Researcher: Which surface of this Rhodococcus copper-binding protein, from the plastocyanin/azurin family, does the nanobody cover?

The target is: MRALGATIATGLLVASVLAGTAGPAQARTKVVEINNMAFWPSTARILMGDTVTWEFTDEGVEHNVTATARATSQDNFASETMSEGDFSHTFMRQGTYPYVCTLHPQMGGTVIVR

The starting nanobody is: QVQLVESGGGLVQPGGSLRLSCAASGFTFSRNRMNWVRQPPGKGLEWVSAITIKRGVGYYADSVEGRFTIIRDNDKKMVYLQMTSLKTEDTAVYYCARVREGGSGEDPSWFAPEGQGTQVTVSS

Folding the sequences together gives this model.
């Protein structure tokens, strides 16, 4: 009897208690690698408030991350042209965010925010 | 000169656990996204997991997510696959792999097994 209810009460600590014990929700970071002339994974699926970090690991080759649907989105993003390092963007609105490397137009990806 | 040597496979019952190891040599290990792929009996290769270059973030096929963990050790040039809650469907030869030169890593055709693999058999 108590195992079901007690587990819910203790383990879940009922929704009202969780609000008091959890610190600020921690945004997750999703990594997209820029390597071998590609973004991998090519589709990044994240939640609102999450960050995507693009890691530039394609030694000796310059790339960028440039949103292609910026006319309708507040989560407009563009990196500098880089051959190493990282670029990050935190997505605050649901939507689908296609992007490309403008130096290599066949090189693209998508962030899907739920 | 490139070598990937898989080990740690065996016969286990459903629900069991195994830890696979992959020893790498002959290339710059720390600059390669490392993968586990598997070949079930009578089937082609399927991607299982990958671990990213800089942050070491693990990514998993839907069929194994939550049960398998990929780990890398750049100092030892090792990749591991910790498998738990094994199912009969996990029976396969497992290979570690890197993405072929010029490949994106988007589908199994970009992975070429370079070692002999290690057999995992999950059977009651």
């Amino acid at each position: 009897m108590r195992a079901l209810g007690a587990t819910i009460a203790t383990g879940l600590l009922v929704a009202s208690v969780l609000a008091g014990t959890a610190g600020p929700a921690q945004a997750r970071t999703k990594v997209v690698e820029i390597n071998n002339m590609a973004f991998w994974p090519s589709t990044a699926r994240i939640l609102m408030g999450d960050t995507v970090t693009w890691e530039f690991t394609d030694e000796g080759v310059e790339h960028n991350v440039t949103a292609t649907a910026r006319a309708t989105s507040q989560d407009n993003f563009a990196s500098e042209t880089m051959s190493e390092g990282d670029f990050s963007h935190t997505f605050m609105r649901q939507g689908t965010y296609p992007y490309v490397c403008t130096l290599h137009p066949q090189m693209g990806g998508t962030v899907i925010v739920r | 000169q490139v070598q990937l040597v898989e080990s740690g496979g065996g016969l286990v019952q459903p629900g069991g656990s195994l830890r696979l190891s992959c020893a790498a040599s002959g290339f710059t290990f720390s600059r390669n996204r490392m993968n586990w792929v598997r070949q079930p009996p009578g089937k082609g290769l399927e991607w299982v997991s990958a671990i990213t270059i800089k942050r070491g973030v693990g990514y998993y096929a839907d069929s194994v997510e939550g049960r398998f963990t990929i780990i890398r050790d750049n100092d030892k040039k090792m990749v591991y696959l910790q498998m738990t809650s094994l199912k009969t469907e996990d029976t396969a030869v497992y290979y570690c792999a890197r993405v072929r030169e010029g490949g994106s890593g988007e589908d199994p055709s970009w992975f070429a097994p370079e070692g002999q693999g290690t057999q995992v058999t999950v059977s009651s």

Modeller: It covers several strands and their adjoining loops, where the target presents Val31, Trp40 and Pro41 for packing, alongside acidic Glu33, Glu55, Glu59 and Asp86. Numbering runs sequentially along each chain, without an antibody scheme. However plausible, the structures and binding effects here are all computed, not measured.

Researcher: What happens in the first step, with I53A/R55H in the binder?

Modeller: Ile53 lies against target Glu33 and Thr57, its backbone hydrogen-bonding to Glu33, while Arg55 forms a salt bridge with target Glu55. The variant ranks far lower than the start and has no reliable pose. Lost bulk and lost charge could both contribute.

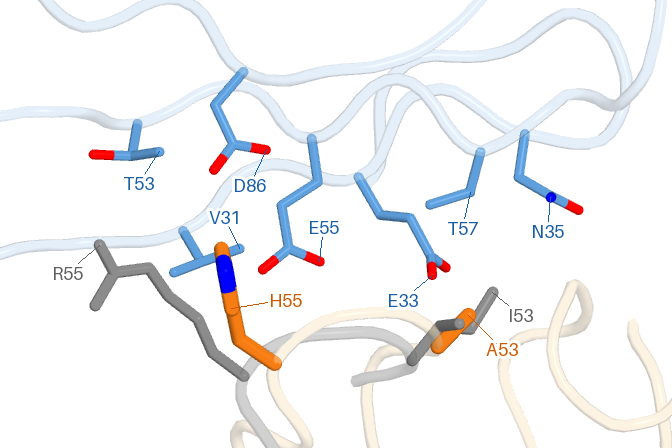
I53A/R55H near target Glu33, Glu55 and Thr57, with old side chains gray, new ones orange and target residues blue. In every panel, a dashed line is a polar contact in that particular model; some don't hold up in repeat predictions, and the text doesn't count them.

Researcher: And V99Q/G103R?

Modeller: Val99 grazes target Asn36, and the Gly103 backbone hydrogen-bonds to it. This pair ranks lower. Its placement is uncertain, so contacts cannot explain the drop.

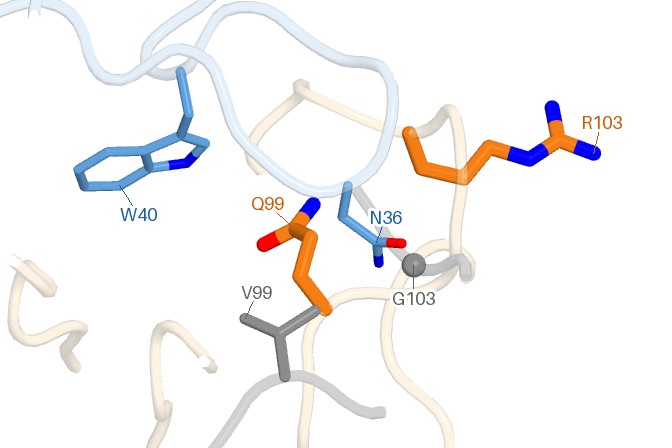
V99Q/G103R beside target Asn36 and Trp40.

Researcher: How does R33K/Y59W fare?

Modeller: Arg33 pairs with target Glu33 and rests against Trp40. Tyr59 contacts target Lys30, Trp40 and Pro41 and hydrogen-bonds to the Val31 backbone. The design ranks much lower, without a dependable pose. Lysine keeps the charge but lacks arginine's flat guanidinium group, and tryptophan may be too bulky.

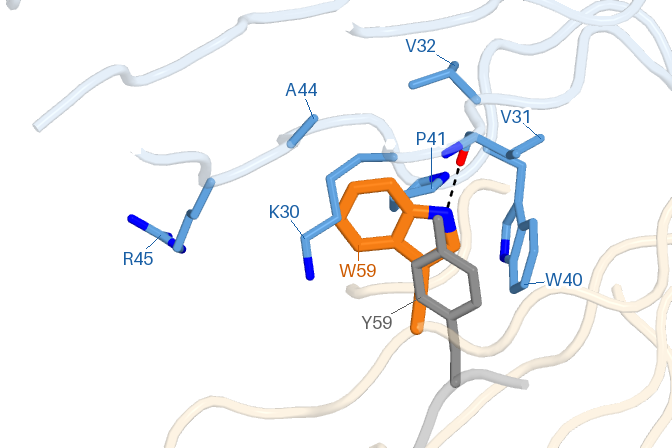
Y59W among target Lys30, Val31, Trp40 and Pro41.

Researcher: What about R33W/E106D?

Modeller: Arg33 spans target Glu33 and Trp40, and Glu106 hydrogen-bonds to target Ser42. Together these substitutions rank far lower, leaving the binding mode unresolved. Tryptophan cannot make the salt bridge, and the shorter aspartate may not reach the serine.

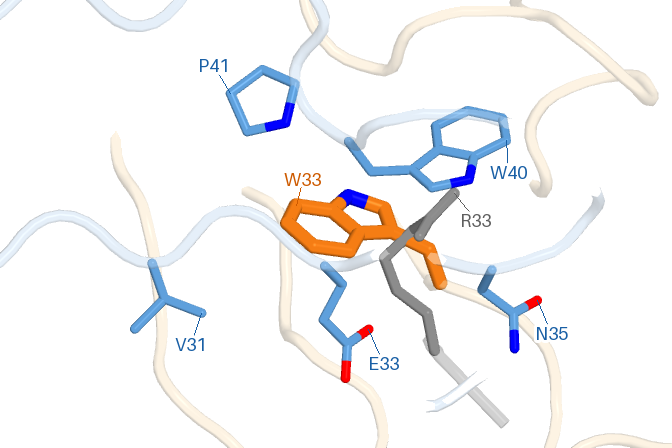
R33W next to target Glu33 and Trp40.

Researcher: Where does I53H/R55Q land?

Modeller: Ile53 sits against target Glu33 and Thr57, with Arg55 at target Glu55. It ranks far below the start, and no trustworthy pose emerges. As with I53A/R55H, a hydrophobic side chain and a positive charge go together, so neither can be singled out.

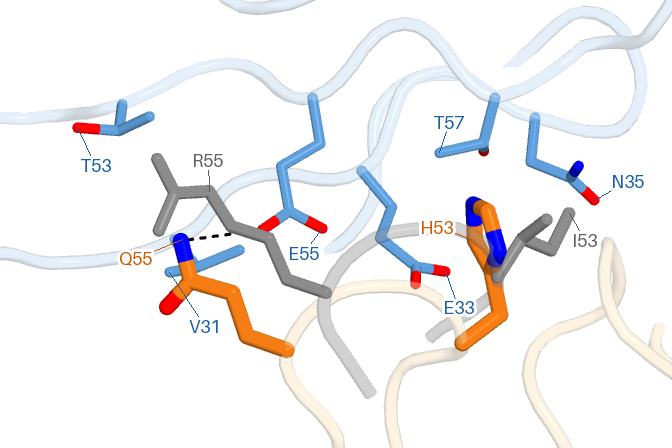
I53H/R55Q with target Glu33, Glu55 and Thr57.

Researcher: What does R31T/V99S do?

Modeller: Arg31 makes a salt bridge to target Glu59, while Val99 only brushes target Asn36. The result ranks lower. Thr31 just reaches target Asn35, and Ser99 remains marginal at Asn36, making the missing salt bridge the likelier cause.

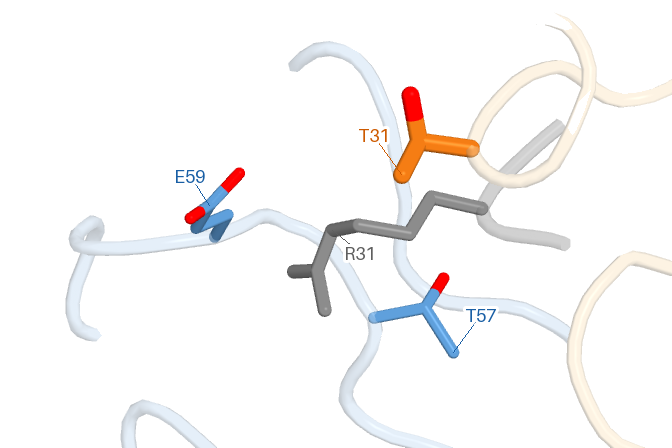
R31T near target Thr57 and Glu59.

Researcher: And the step with V57T/W110E?

Modeller: Val57 rests on target Val31, and Trp110 has no lasting target contact. This one ranks higher and becomes the current lead. Binder Thr57, shaped much like valine, keeps the Val31 contact, while Glu110 also has no steady partner. Binder Glu106 now packs against target Trp40 and gains hydrogen bonds to it and to the Ser42 backbone. The benefit may be indirect, through the way that binder loop settles.

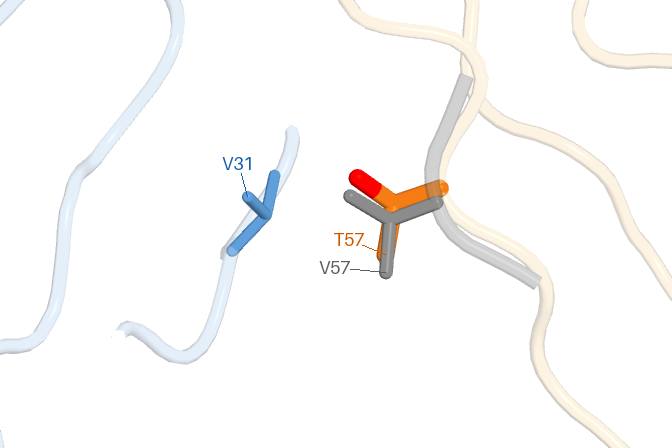
V57T beside target Val31.

Researcher: With those carried forward, what comes of K54L/R100H?

Modeller: Lys54 lies along target Glu55 and pairs with Asp86, while Arg100 skims target Asn36. The variant ranks higher, so both substitutions join the current lead. Leu54 keeps the Glu55 packing without the salt bridge, His100 still only skims Asn36, and binder Arg55 loses its packing against Glu55. These contacts don't explain the gain.

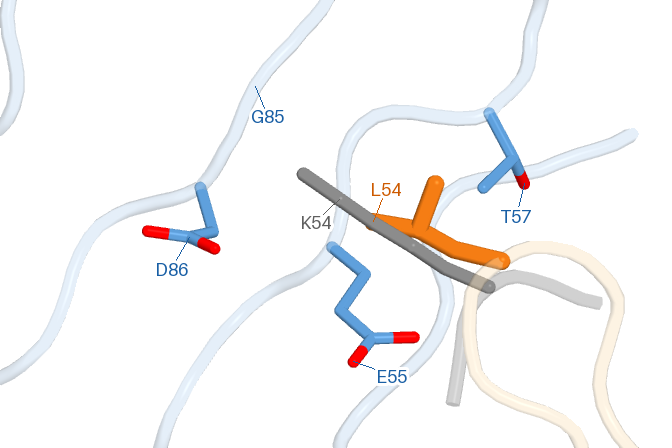
K54L with target Glu55, Thr57, Gly85 and Asp86.

Researcher: How about R31M/R33F?

Modeller: Arg31 pairs with target Glu59, and Arg33 engages target Glu33 and Trp40. Replacing both ranks far lower, with no settled pose. Neutral side chains cannot form those salt bridges, which probably matters on so acidic a surface.

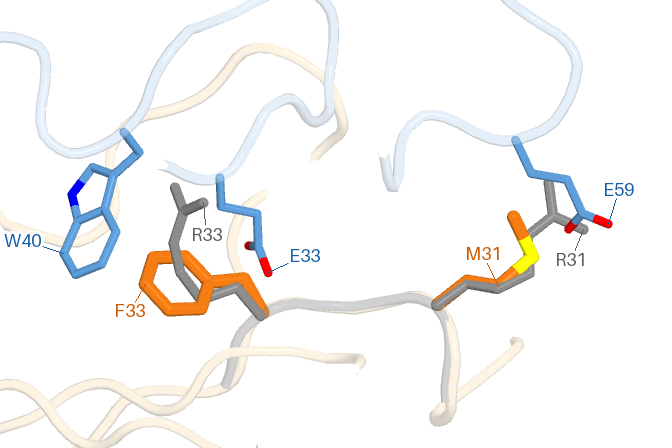
R31M/R33F laid onto the current lead's pose, with target Glu33, Trp40 and Glu59.

Researcher: What follows from T57Y/Y59E?

Modeller: Binder Thr57 only lightly touches target Val31 here. Tyr59 contacts target Lys30 and Trp40 and hydrogen-bonds to the Val31 backbone. The pair ranks lower, although Tyr57 packs against Val31 and the binder's new Glu59 forms a salt bridge with Lys30 while still touching Trp40. An added charge pair may not make up for an aromatic ring.

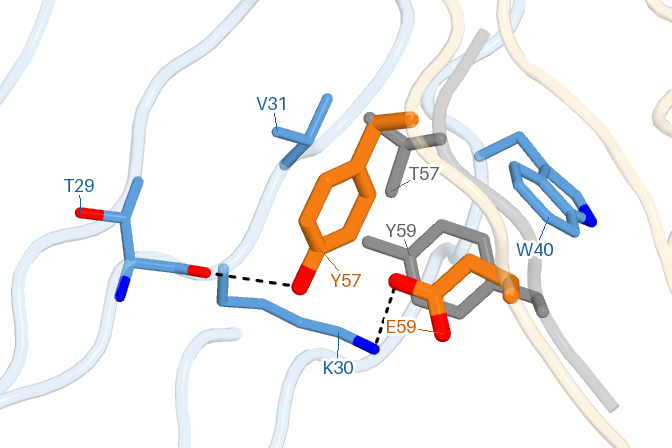
T57Y/Y59E near target Lys30, Val31 and Trp40.

Researcher: And T52L/L54H?

Modeller: Thr52 sits against target Glu33, and Leu54 against target Glu55. This design ranks much lower, and the pose shifts. Leu52 touches target Val31, Glu33 and Trp40, His54 moves to target Thr57, and binder Ile53 loses its contact there. Either substitution could be displacing the loop.

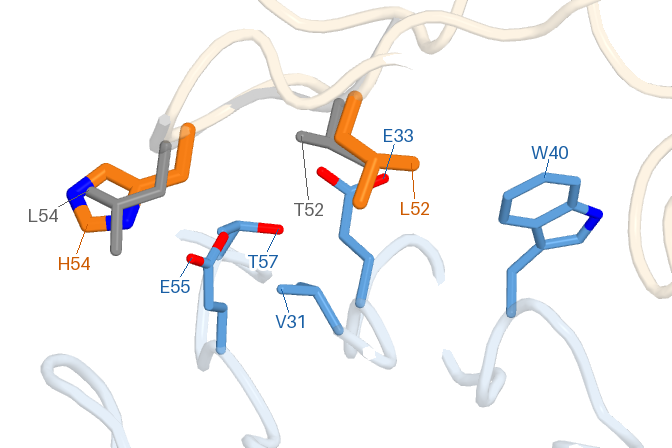
T52L/L54H among target Val31, Glu33, Trp40, Glu55 and Thr57.

Researcher: What is predicted for Y59F/G103L?

Modeller: Tyr59 meets target Lys30 and Trp40 and bonds to the Val31 backbone, while Gly103's backbone bonds to target Asn36. The combination ranks higher and is now the current lead. Phe59 gives up the hydrogen bond and the Lys30 contact, packing against Val31, Trp40 and Pro41. Leu103 keeps the backbone bond. A plain ring may suit that nonpolar patch, though leucine could also be responsible.

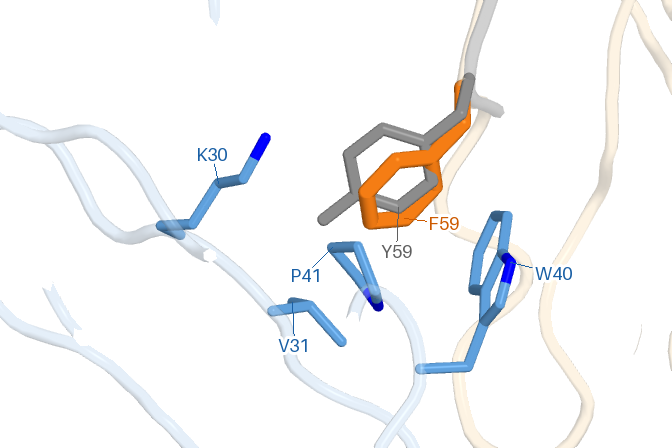
Y59F beside target Lys30, Val31, Trp40 and Pro41.

Researcher: From there, how does T52R/T57Y do?

Modeller: Thr52 contacts target Glu33, and binder Thr57 contacts target Val31. It ranks far lower and cannot be placed reliably. Arginine might seem a natural partner for Glu33, but there may be too little room for these larger residues.

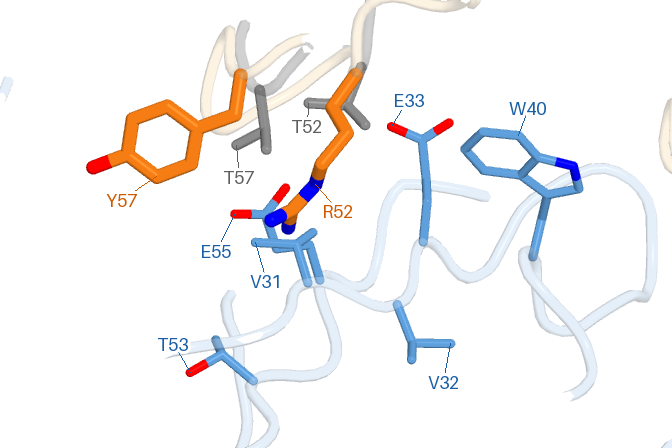
T52R/T57Y laid onto the current lead's pose, near target Val31, Glu33 and Trp40.

Researcher: What about R33K/A50V?

Modeller: Arg33 and Ala50 both rest on target Trp40, and Arg33 also pairs with target Glu33. The variant ranks far lower, with no convincing pose. Valine may crowd Trp40, although both designs containing Lys33 fall sharply, hinting that charge alone is insufficient there.

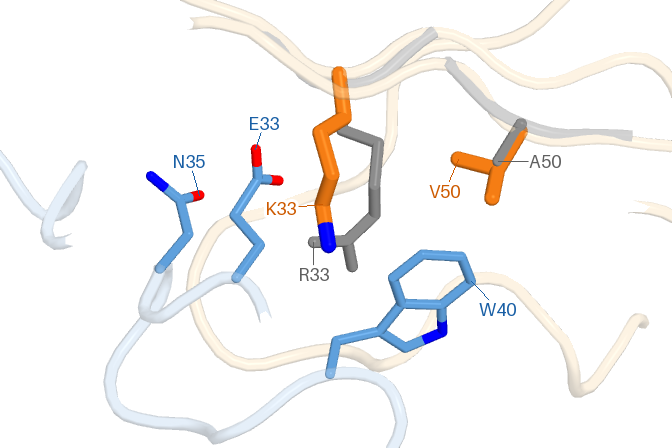
R33K/A50V with target Glu33, Asn35 and Trp40.

Researcher: And L54H/G102N?

Modeller: Leu54 lies against target Glu55, and Gly102 grazes target Asn36. This step ranks much lower. Asn102 stays peripheral, while His54 moves to target Thr57 and the pose shifts. Both also happen with T52L/L54H, which makes histidine the main suspect.

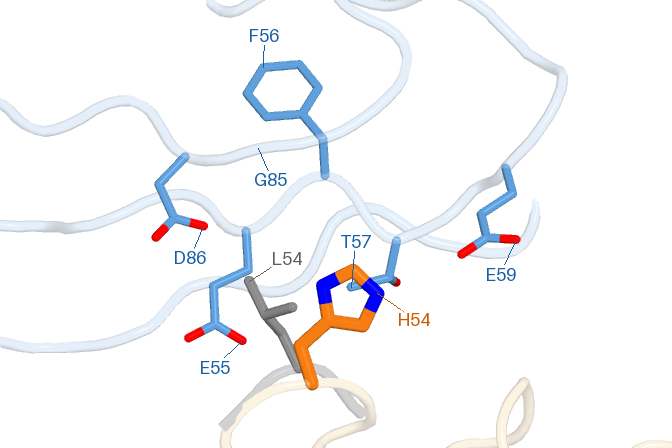
L54H near target Glu55, Thr57 and Asp86.

Researcher: Where does E101D/G105R come out?

Modeller: Glu101 scarcely reaches target Asn36, while Gly105's backbone hydrogen-bonds to target Trp40. It ranks far below the current lead, and its placement is unclear. Glycine permits backbone shapes that other residues resist, so arginine may distort this loop.

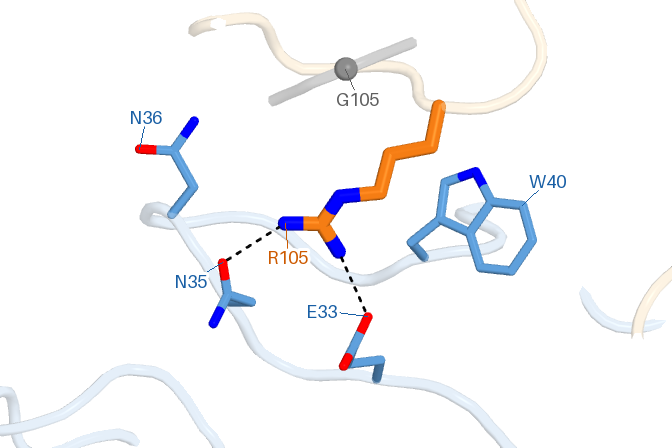
G105R beside target Glu33, Asn35, Asn36 and Trp40.

Researcher: What happens with A50I/T52H?

Modeller: Ala50 touches target Trp40, and Thr52 touches target Glu33. Enlarging both ranks far lower and yields no reliable pose. Crowding would fit, since every variant with a larger residue at either position drops steeply.

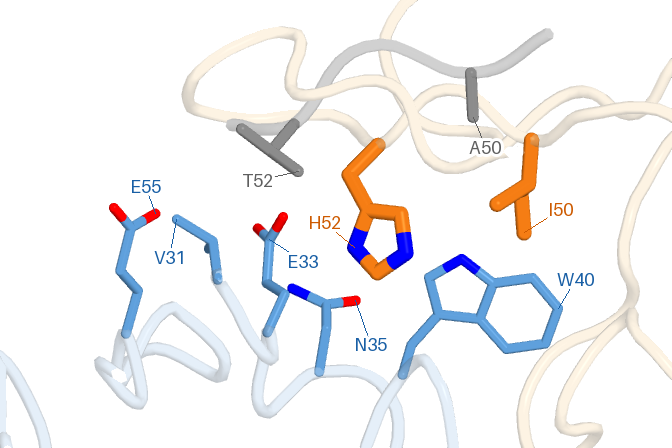
A50I/T52H with target Val31, Glu33 and Trp40.

Researcher: How does R31L/F59Y compare?

Modeller: Arg31 packs and pairs with target Glu59, while Phe59 covers target Val31, Trp40 and Pro41. The design ranks much lower. Leu31 only brushes target Asn35 and Glu59, whereas Tyr59 keeps the packing and regains Lys30 and the Val31 backbone bond. The lost salt bridge is the likelier cause, though restoring tyrosine may also cost something.

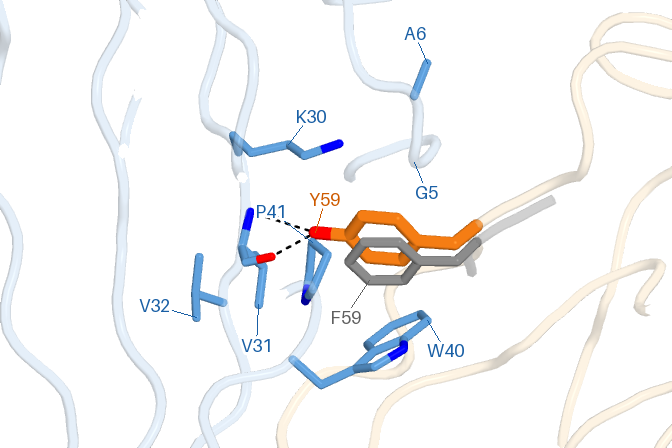
F59Y among target Lys30, Val31, Trp40 and Pro41.

Researcher: And R31P/F59I?

Modeller: Arg31 again starts at target Glu59, and Phe59 on the patch around target Trp40. This pair ranks far lower, with the binding mode uncertain. Proline removes the charge and constrains the backbone, and isoleucine lacks the flat ring. Either could be responsible.

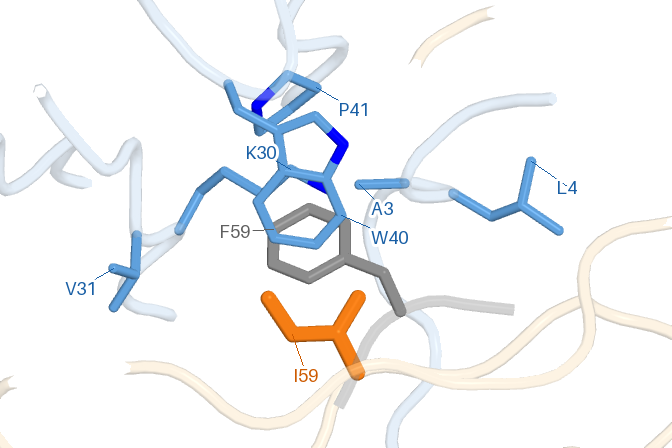
F59I near target Lys30, Val31, Trp40 and Pro41.

Researcher: Which design is best overall?

Modeller: The one carrying K54L/V57T/Y59F/R100H/G103L/W110E. It ranks far higher than the start and has a confidently predicted interface.

Its sequence is: QVQLVESGGGLVQPGGSLRLSCAASGFTFSRNRMNWVRQPPGKGLEWVSAITILRGTGFYADSVEGRFTIIRDNDKKMVYLQMTSLKTEDTAVYYCARVHEGLSGEDPSEFAPEGQGTQVTVSS

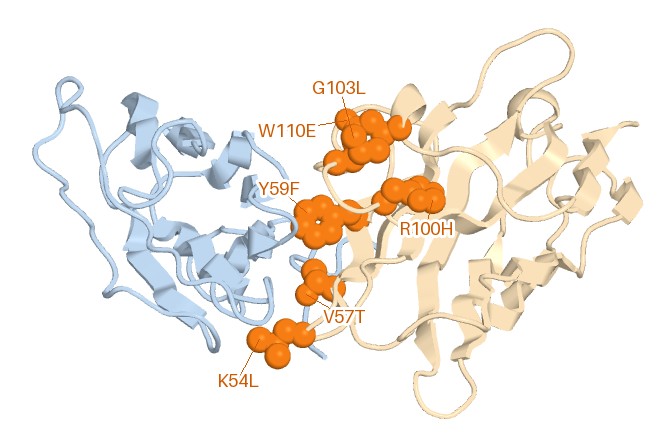
The whole final complex, with the target pale blue, the binder pale orange and side chains that differ from the start as orange spheres.

Researcher: What does this target want from a binder?

Modeller: The predictions favor arginines facing its acids: binder Arg31 at target Glu59, Arg33 at Glu33, and Arg55 at Glu55 and Asp86. Around target Trp40, they favor the binder's Arg33, small Ala50 and aromatic Phe59, alongside Trp47, which is never varied. Compact Thr52 and hydrophobic Ile53 and Leu54 cover target Glu33, Thr57 and Glu55, while binder Thr57 meets target Val31. In the binder's long loop, the backbones of His100 and Leu103 bond to target Asn36, Gly105's backbone bonds to target Trp40, and Glu106 reaches target Trp40 and Ser42.

The predictions disfavor designs that replace those arginines, enlarge binder positions 50, 52 or 105, put histidine at 54, or lose Ile53 or the ring at 59. Because the substitutions all come in pairs, each single-position preference remains an inference.